Editing a nanobody against a DUF4325 protein

The target is a DUF4325 domain-containing protein from a Chloroflexota bacterium, and the sequence used here may be just one domain of it. The site spans helical surfaces, a strand and the loop that follows it. The binder is a 115-residue nanobody, and both chains are numbered sequentially rather than by an antibody scheme. All structures and binding outcomes here are computational estimates, and none has been measured.

Target sequence: MDIALQAEPLYKDGSRSAGAQFAARLMAYLSESPDNRVVIDFSGVRTLGTGFADEAFGRLFLRLGAATFLSQLTFSNATRTVAASIDRAITMRVDSGASPEQFNNKVDS

Starting nanobody: QVQLVESGGALVQPGGSLRLSCAASGFTDYIAIMRWYRQAPGKEREWVAGMIRLSGVTSYEDSVKGRFTISRDDARNTVYLQMNSLKPEDTAVYYCNVFSTRDYWGQGTQVTVSS

The two are predicted to dock like this:
């Protein structure tokens, strides 16, 4: 499934509630089968609203789990700002419940 | 020019260890997500491990949990996969994948686990 985010009505809405509805749609599809894949195309998307990003990606990460999120969802054509927003949204949700051992993977130089 | 270059693949005996490296060059953008995949002969590419940059959260495919560790060195723009207690079923070409402005893929490095 390929999603052009700029054209998505829920992205155009941009509210936190719209982000939650977008996440619910992805959750339903991605949870249906481990073979389901989503590519989100960020062409024409300069920024993400904080509430939208939190619900669309941060909460989605928690609900899918890291394995499903990292194995089945990919992104393309994101600006630096958009990529950082996704990372921050995930990190903020993870920090409220993250296990300490999951942080311990940086290589000692 | 943006490139990912994997290295460290080798022939090892069962129970051995390898450390794979994925060096990112030409990147000026933010790398948000780092992943390793593998593809055995005649099989589809499968996800092995992944990491979210800022949080440091890692996750692993079930068959490698406790044996493989994904990590990074931000100063060198390099992603690693430490592979311990290697088994014949780990034999595959291993691919690095990173998300920044898009998904980028390396050329792959061959890991062979055989007696």
């Amino acid at each position: 499934m390929d999603i052009a985010l700029q054209a998505e009505p829920l992205y155009k809405d941009g509210s936190r509630s719209a982000g939650a509805q977008f996440a619910a749609r992805l959750m339903a599809y991605l949870s249906e089968s481990p073979d389901n894949r989503v590519v989100i195309d960020f062409s024409g998307v300069r920024t993400l609203g904080t509430g939208f990003a939190d619900e669309a990606f941060g909460r989605l990460f928690l609900r899918l789990g890291a394995a499903t999120f990292l194995s089945q969802l990919t992104f393309s054509n994101a600006t630096r700002t958009v990529a950082a927003s996704i990372d921050r949204a995930i990190t903020m949700r993870v920090d409220s419940g993250a296990s300490p051992e999951q942080f311990n993977n940086k290589v000692d130089s | 020019q943006v490139q990912l270059v994997e290295s460290g693949g080798a022939l090892v005996q069962p129970g051995g260890s390898l450390r794979l490296s994925c060096a990112a060059s030409g990147f000026t953008d933010y790398i948000a997500i780092m992943r390793w995949y593998r593809q055995a002969p005649g099989k589809e590419r499968e996800w092995v491990a992944g990491m979210i940059r800022l949080s440091g959260v890692t996750s692993y495919e079930d068959s490698v949990k406790g044996r493989f560790t994904i990590s990074r060195d931000d100063a060198r723009n390099t992603v690693y996969l430490q592979m311990n207690s290697l088994k014949p079923e780990d034999t595959a070409v291993y691919y690095c994948n990173v998300f920044s402005t898009r998904d980028y893929w390396g050329q792959g490095t061959q890991v062979t686990v055989s007696s």

In the starting model, the nanobody's CDR1 reaches from the target's Leu70 to Arg80 and Asp87, while framework Trp47 rests on Ala67, Leu70 and Ser71. CDR2 covers the target's Phe61, Thr91 and Val94, and CDR3 runs along Phe75 to Ala78. Each round edits the current lead, initially this design, and is compared with it.

Round 1 changes glycine 50 to aspartate and threonine 58 to isoleucine, both in CDR2. The glycine grazes the target's Leu70, and the threonine its Gln102 and Asn105. Predicted affinity decreases sharply, and the model cannot place the variant with confidence. A charge crowded against a leucine is a plausible cause, though the edits are not separated.

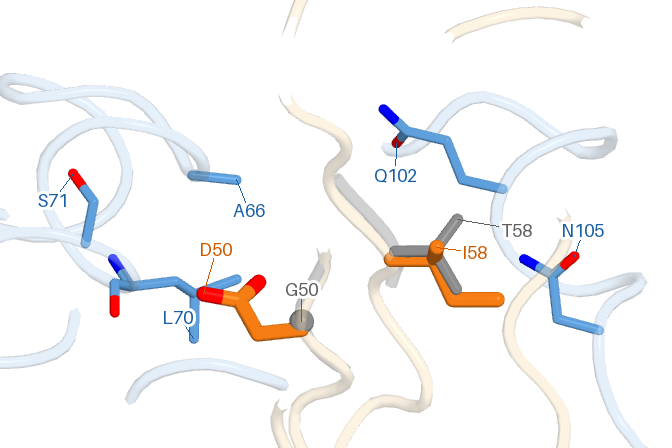
Glycine 50 to aspartate and threonine 58 to isoleucine, overlaid on the starting pose near target Leu70, Gln102 and Asn105, with old side chains gray, new ones orange and target residues blue. Only one of the repeated predictions is pictured each time, with dashes for its possible hydrogen bonds; the text goes by what most predictions agree on, which may be fewer bonds.

Round 2 pairs threonine 58 to isoleucine with serine 59 to threonine. The CDR2 serine lies against the target's Ala66 and hydrogen-bonds to the backbone of Ala67. This variant is expected to be a weaker binder. Ile58 makes no consistent contact, and Thr59 packs against the target's Ala66, Ala67 and Leu70 but loses the hydrogen bond, perhaps a poor trade. A pose survives with Ile58, which casts more suspicion on the aspartate in round 1.

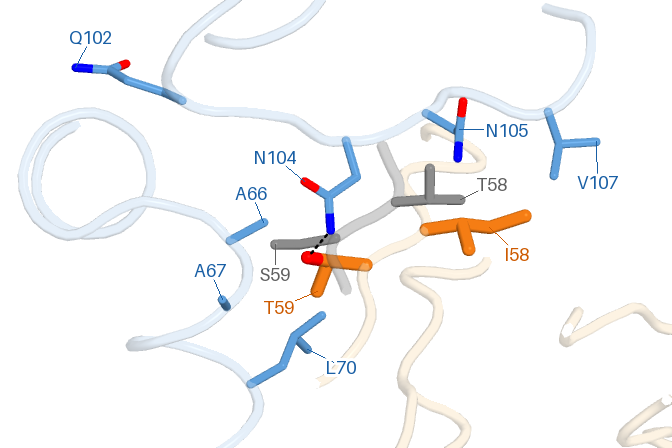
Serine 59 to threonine and threonine 58 to isoleucine, with target Ala66, Ala67, Leu70 and Gln102.

In round 3 the edit is tyrosine 30 to methionine, in CDR1. The tyrosine lies across the target's Arg80, Ala84 and Asp87 and hydrogen-bonds to the last of these. Predicted affinity is essentially unchanged, so the lead keeps tyrosine. Methionine still touches Ala84 and Asp87, and the missing hydrogen bond seems to have been worth little.

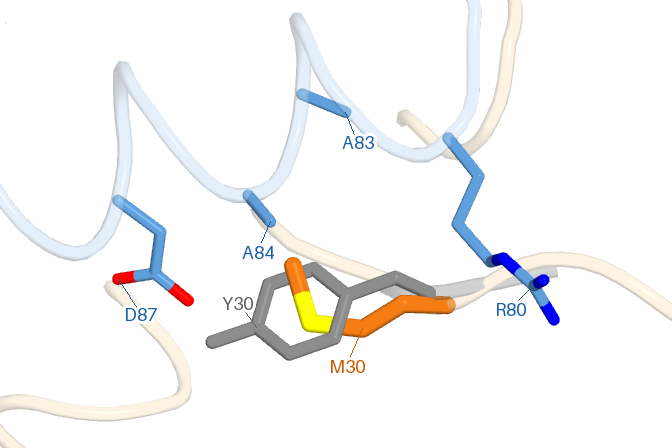
Tyrosine 30 to methionine, with target Arg80, Ala84 and Asp87.

Round 4 takes the same tyrosine 30 to glutamate, along with arginine 35 to isoleucine. This CDR1 arginine hydrogen-bonds to the target backbone at Leu70 and Leu73. The result is inferior by the score. Glu30 packs only against the target's Arg80, Ile35 just brushes Leu70, and the pose shifts, loosening contacts in CDR2 and CDR3. Isoleucine's side chain cannot donate hydrogen bonds, so an anchor is probably lost, although the glutamate may also contribute.

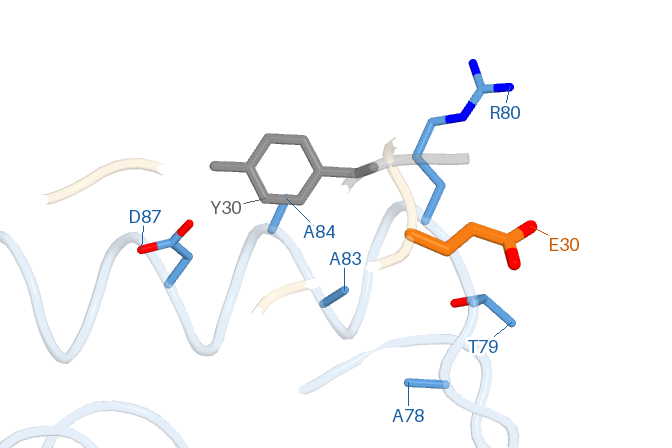
Tyrosine 30 to glutamate, with target Arg80, Ala84 and Asp87.

Round 5 makes two CDR3 edits, phenylalanine 99 to tyrosine and aspartate 103 to isoleucine. The ring packs against the target's Phe75, Ala78 and Ala83, while the aspartate skims Thr74 and Phe75. The variant is expected to be a much weaker binder, and no reliable pose emerges. The added hydroxyl may fit badly in this nonpolar patch, but the isoleucine could also be responsible.

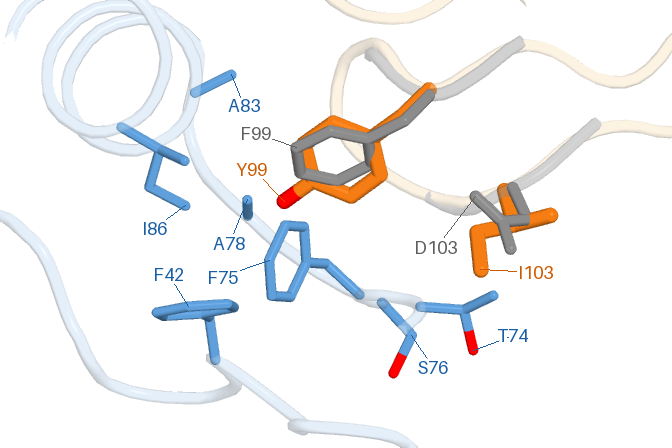
Phenylalanine 99 to tyrosine and aspartate 103 to isoleucine, overlaid on the starting pose near target Thr74, Phe75, Ala78 and Ala83.

Round 6 combines glycine 56 to valine in CDR2 with aspartate 103 to valine. The glycine has only a glancing contact with the target's Phe103, and the aspartate again sits beside Thr74 and Phe75. Predicted affinity decreases. Val56 finds no lasting partner, and Val103 only grazes the target's Phe75. The loop may need glycine's flexibility, or position 103 may prefer a polar group.

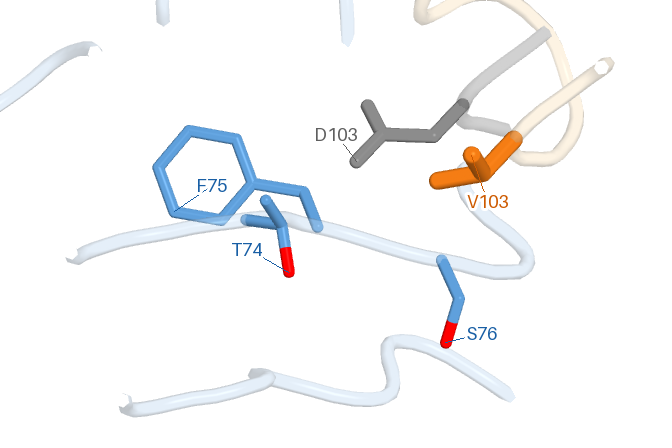
Aspartate 103 to valine, with target Thr74, Phe75 and Ser76.

Round 7 changes threonine 101 to glutamine in CDR3, where the nanobody's backbone hydrogen-bonds to that of the target's Asn77 and Ala78. The two designs are about level by the score, and threonine stays. Glutamine keeps the pairing, which makes sense for bonds formed by the main chain.

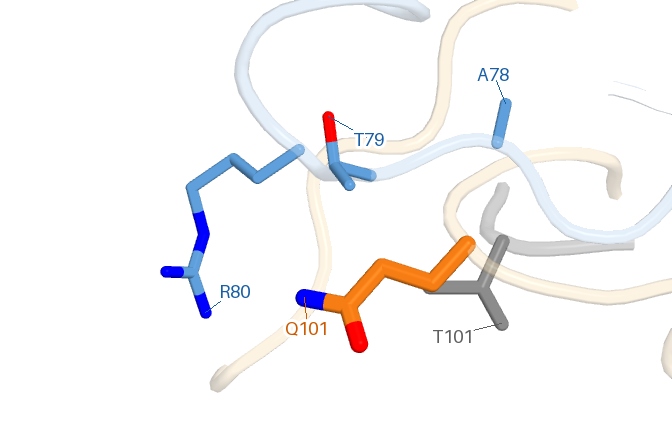
Threonine 101 to glutamine, with target Ala78, Thr79 and Arg80.

Round 8 brings methionine 51 to tyrosine and valine 57 to alanine, both in CDR2. The methionine touches the target's Asn105, and the valine packs against Phe61 and Val94. A weaker binder is expected. Tyr51 has slight contact with the target's Leu70, while Ala57 loses Phe61 and scarcely reaches Val94. The lost hydrophobic packing is the likelier cause.

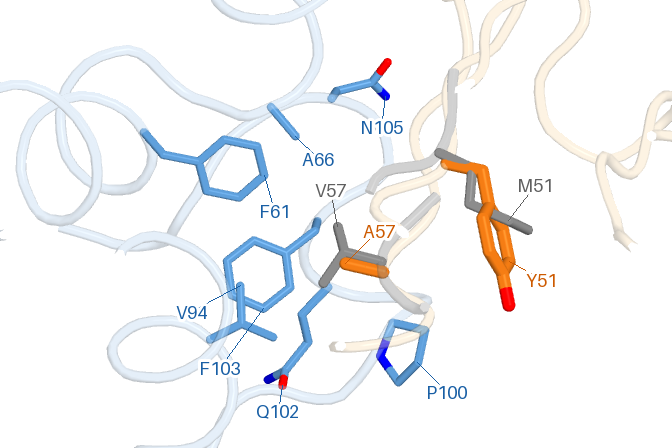
Valine 57 to alanine and methionine 51 to tyrosine, with target Phe61, Val94 and Asn105.

In round 9 the edits are tyrosine 30 to lysine and phenylalanine 99 to isoleucine. The old rings cover neighbouring parts of the target, the first from Arg80 to Asp87 and the second at Phe75, Ala78 and Ala83. Predicted affinity decreases, and the pose becomes uncertain. Isoleucine may not fill the space of a flat ring, and lysine brings positive charge near the target's Arg80; either could matter.

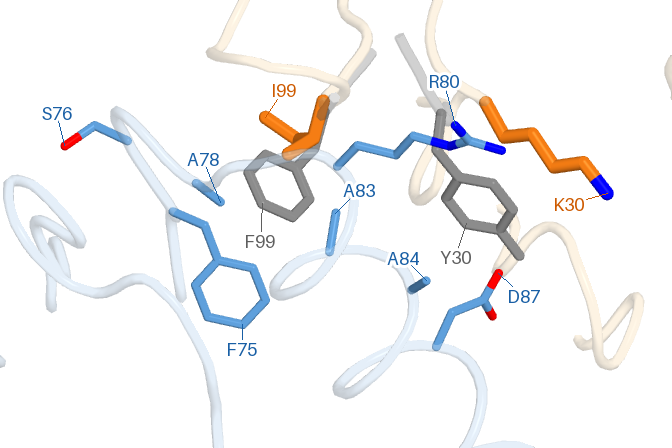
Phenylalanine 99 to isoleucine and tyrosine 30 to lysine, with target Phe75, Ala78, Arg80 and Asp87.

Round 10 changes tyrosine 30 to threonine alone, replacing the ring that meets the target's Arg80, Ala84 and Asp87. Predicted affinity holds about steady, and the lead is unchanged. Thr30 has no consistent contact, but the nanobody's Asp29 forms a salt bridge with the target's Arg80, which may compensate. As with methionine, the tyrosine appears dispensable.

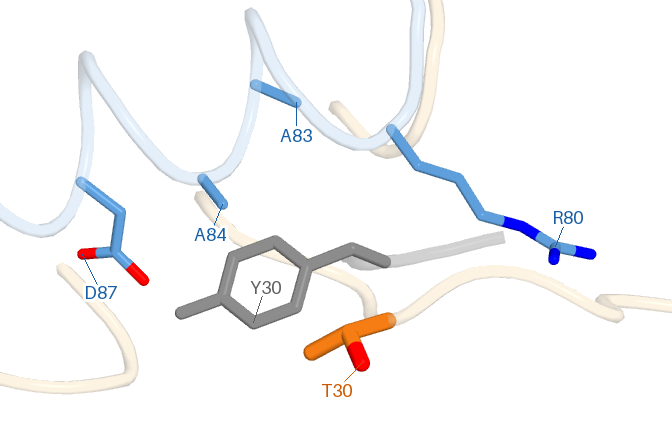
Tyrosine 30 to threonine, with target Arg80, Ala84 and Asp87.

Round 11 changes isoleucine 33 to threonine, at a CDR1 position that packs against the target's Phe75. The variant is inferior by the score. Threonine touches the target's Leu70 instead, and being smaller and more polar, it probably covers the aromatic ring less well. This single edit ties the loss to position 33.

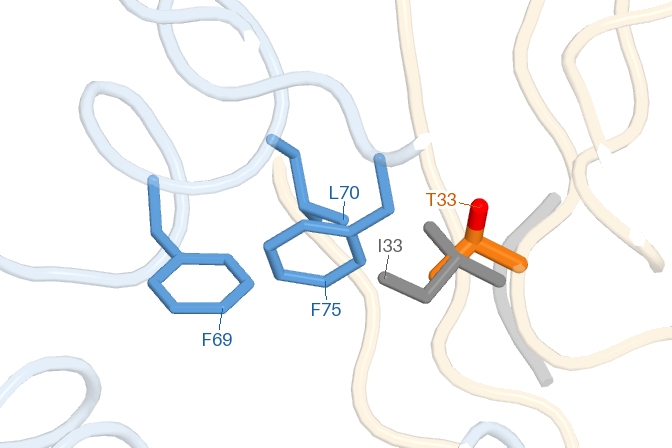
Isoleucine 33 to threonine, with target Phe69, Leu70 and Phe75.

Round 12 changes aspartate 103 to asparagine, at the position that skims the target's Thr74 and Phe75. Predicted affinity increases, and this becomes the current lead. Asn103 hydrogen-bonds to the backbone of the target's Phe75. The likely reason is that an amide can donate to an exposed strand edge, which a carboxylate cannot, nor can the isoleucine and valine tried earlier.

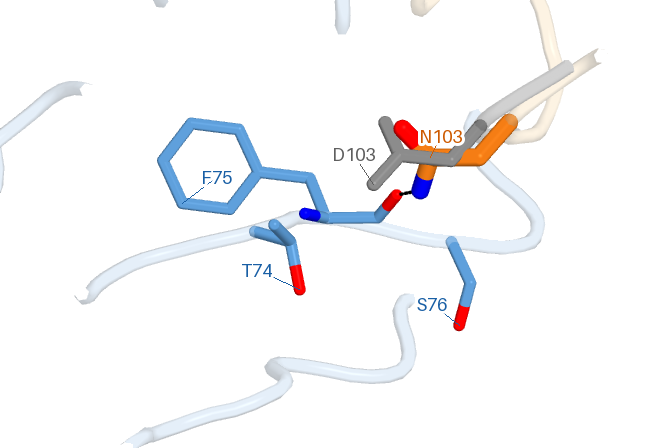
Aspartate 103 to asparagine, with target Thr74, Phe75 and Ser76.

Round 13 tries arginine 53 to threonine in CDR2, where the arginine makes only marginal contact with the target's Asp87. The variant is expected to bind about as well as the current lead and is not kept. Threonine's contact is just as marginal, suggesting that the opposite charges were contributing little.

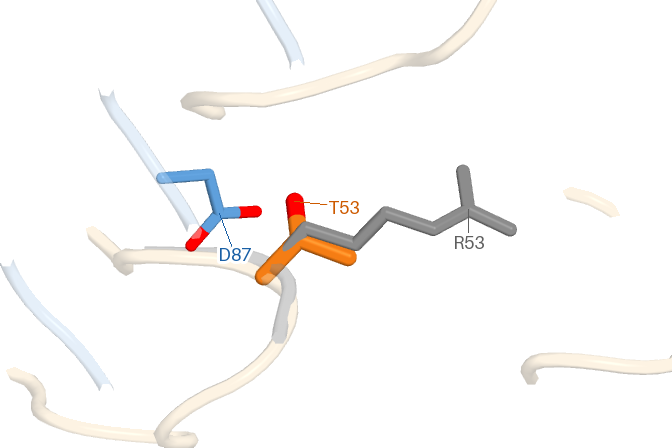
Arginine 53 to threonine, with target Asp87.

Round 14 pairs leucine 54 to serine in CDR2 with arginine 102 to glutamine in CDR3. The leucine packs against the target's Thr91 and bonds to Asp87 through its backbone, while the arginine grazes Asn77. This design is expected to be a stronger binder, and both edits are carried forward. Ser54 keeps those contacts and adds a side-chain hydrogen bond to the target's Asp87. Gln102 packs against the target's Asn77 and bonds to its side chain and backbone. Neutral polar groups seem to suit both places, though the gain cannot be divided between them.

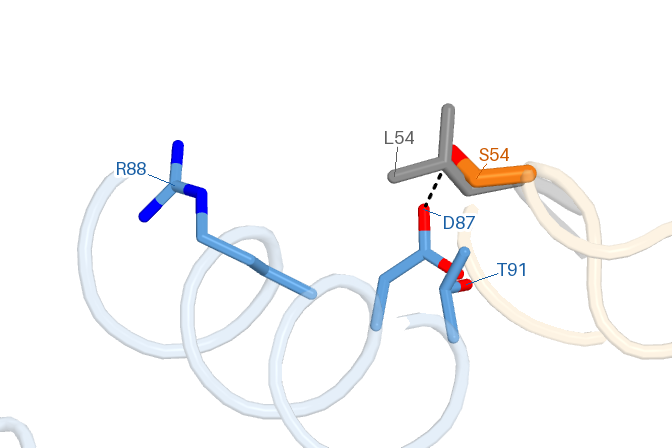
Leucine 54 to serine, with target Asp87, Arg88 and Thr91.

Round 15 makes the edits aspartate 29 to asparagine and threonine 58 to valine. In the current lead, the CDR1 aspartate forms a salt bridge with the target's Arg80, and the threonine brushes Glu101. Predicted affinity hardly moves, and neither edit is kept. Asn29 only skims the arginine, and Val58 has no regular partner. The salt bridge may be worth little, or contact changes in CDR2 may offset its loss.

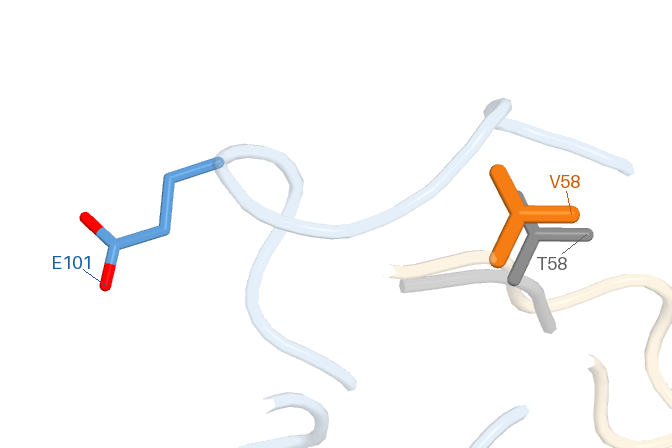
Threonine 58 to valine, with target Glu101.

Round 16 changes methionine 34 to leucine in CDR1 and methionine 51 to tyrosine. The first has no steady contact with the target, and the second now just touches Leu70. The variant is superior by the score and becomes the current lead. Neither new side chain gains a contact, so the interface gives no direct explanation. Elsewhere, the nanobody's Ile52 trades the target's Ile90 for Leu70, Ser54 hydrogen-bonds to Thr91 in place of Ser55, and Thr101 meets Arg80, so the edits may reposition the loops. This also makes the alanine more suspect in round 8.

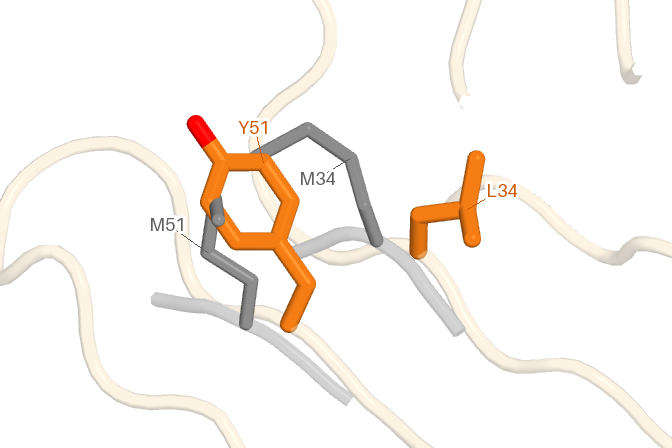
Methionine 51 to tyrosine and methionine 34 to leucine, with no target residue near enough to draw.

Round 17 changes arginine 35 to tryptophan and threonine 58 to tryptophan. The arginine packs against the target's Leu70 and bonds to the backbone there and at Leu73, while the threonine has no consistent partner. Predicted affinity decreases steeply. Trp35 keeps the bond to Leu70 and touches Thr74 but loses Leu73, and Trp58 reaches the target's Val107 and Asp108. The nanobody's Thr101 also loses its backbone bond to Asn77 and its packing, so the added bulk may push CDR3 out of place.

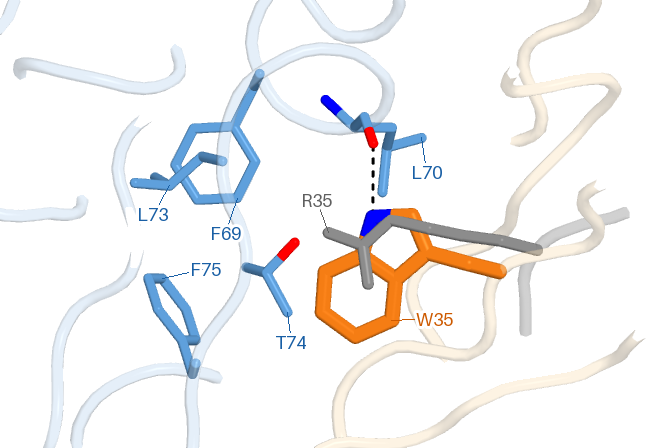
Arginine 35 to tryptophan, with target Leu70, Leu73 and Thr74.

Round 18 tries serine 54 to leucine with threonine 101 to serine. The serine hydrogen-bonds to the target's Asp87 and Thr91, and the threonine adds packing against Ala78 and Arg80 to its backbone pairing. The variant is far inferior by the score. Leu54 touches the target's Arg88 and Thr91 but bonds only through its backbone, to Asp87, while Ser101 keeps the pairing and loses the packing. Both losses could count, and the first agrees with round 14.

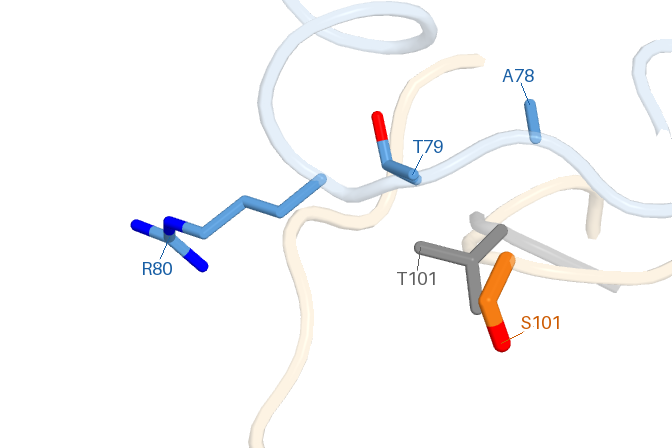
Threonine 101 to serine, with target Ala78, Thr79 and Arg80.

Round 19 changes tyrosine 51 to leucine, where the ring only brushes the target's Leu70. This variant is expected to be a weaker binder, so tyrosine stays. Leucine makes the same faint contact, leaving the result unexplained by direct interactions. The nanobody's Ile52 regains the target's Ile90, hinting that the ring influences how CDR2 sits.

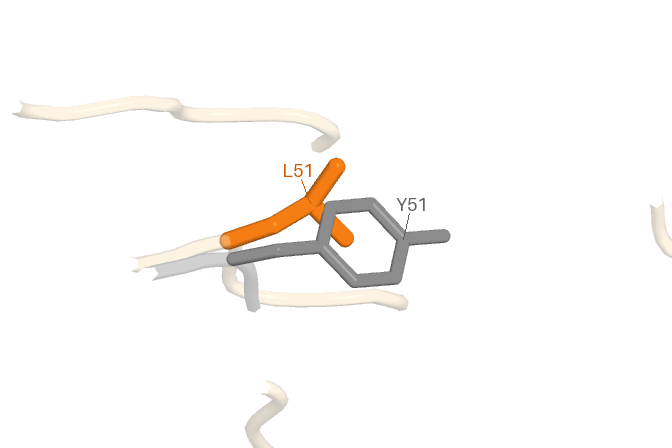
Tyrosine 51 to leucine, with no target residue near enough to draw.

The best design is the lead from round 16, carrying methionine 34 to leucine, methionine 51 to tyrosine, leucine 54 to serine, arginine 102 to glutamine and aspartate 103 to asparagine. Its interface is modelled with confidence, and it is expected to be a much stronger binder than the start.

Final nanobody: QVQLVESGGALVQPGGSLRLSCAASGFTDYIAILRWYRQAPGKEREWVAGYIRSSGVTSYEDSVKGRFTISRDDARNTVYLQMNSLKPEDTAVYYCNVFSTQNYWGQGTQVTVSS

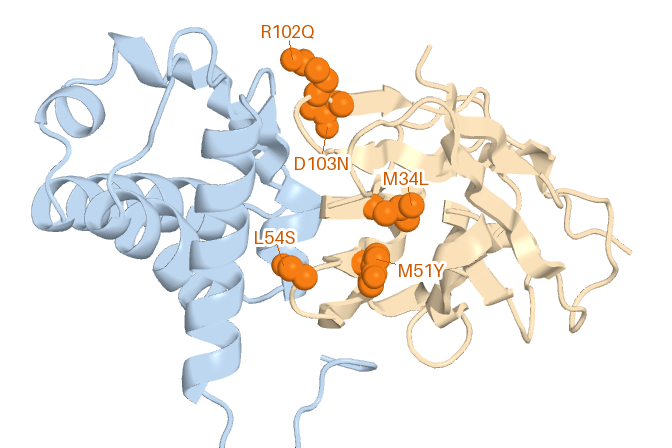
The whole final complex, with the target pale blue, the nanobody pale orange and side chains that differ from the start as orange spheres.

The predictions favor a binder that covers this target's nonpolar patches and hydrogen-bonds to its exposed backbone. The nanobody's Ile33 and Phe99 cover the target's Phe75, its Ile52 and Val57 cover Phe61, and its Trp47, never varied, rests on Leu70. Among the nanobody's polar residues, Arg35 bonds to the target backbone at Leu70 and Leu73, Ser59 at Ala67, and the main chain of Thr101 at Asn77 and Ala78. Neutral hydrogen-bonding side chains are favored at binder positions 103, 102 and 54: asparagine for the backbone of Phe75, glutamine for Asn77, and serine for Asp87 and Thr91. Of these, only the asparagine is tested alone. Tyrosine is preferred to leucine at binder position 51, apparently indirectly, while positions 30 and 53 tolerate some neutral replacements.

The predictions argue against a small polar residue at binder position 33. Less firmly, because the evidence comes from paired edits, they also disfavor shrinking Val57, replacing Arg35 or Phe99, putting charge at Gly50, and placing nonpolar side chains at 54 or 103.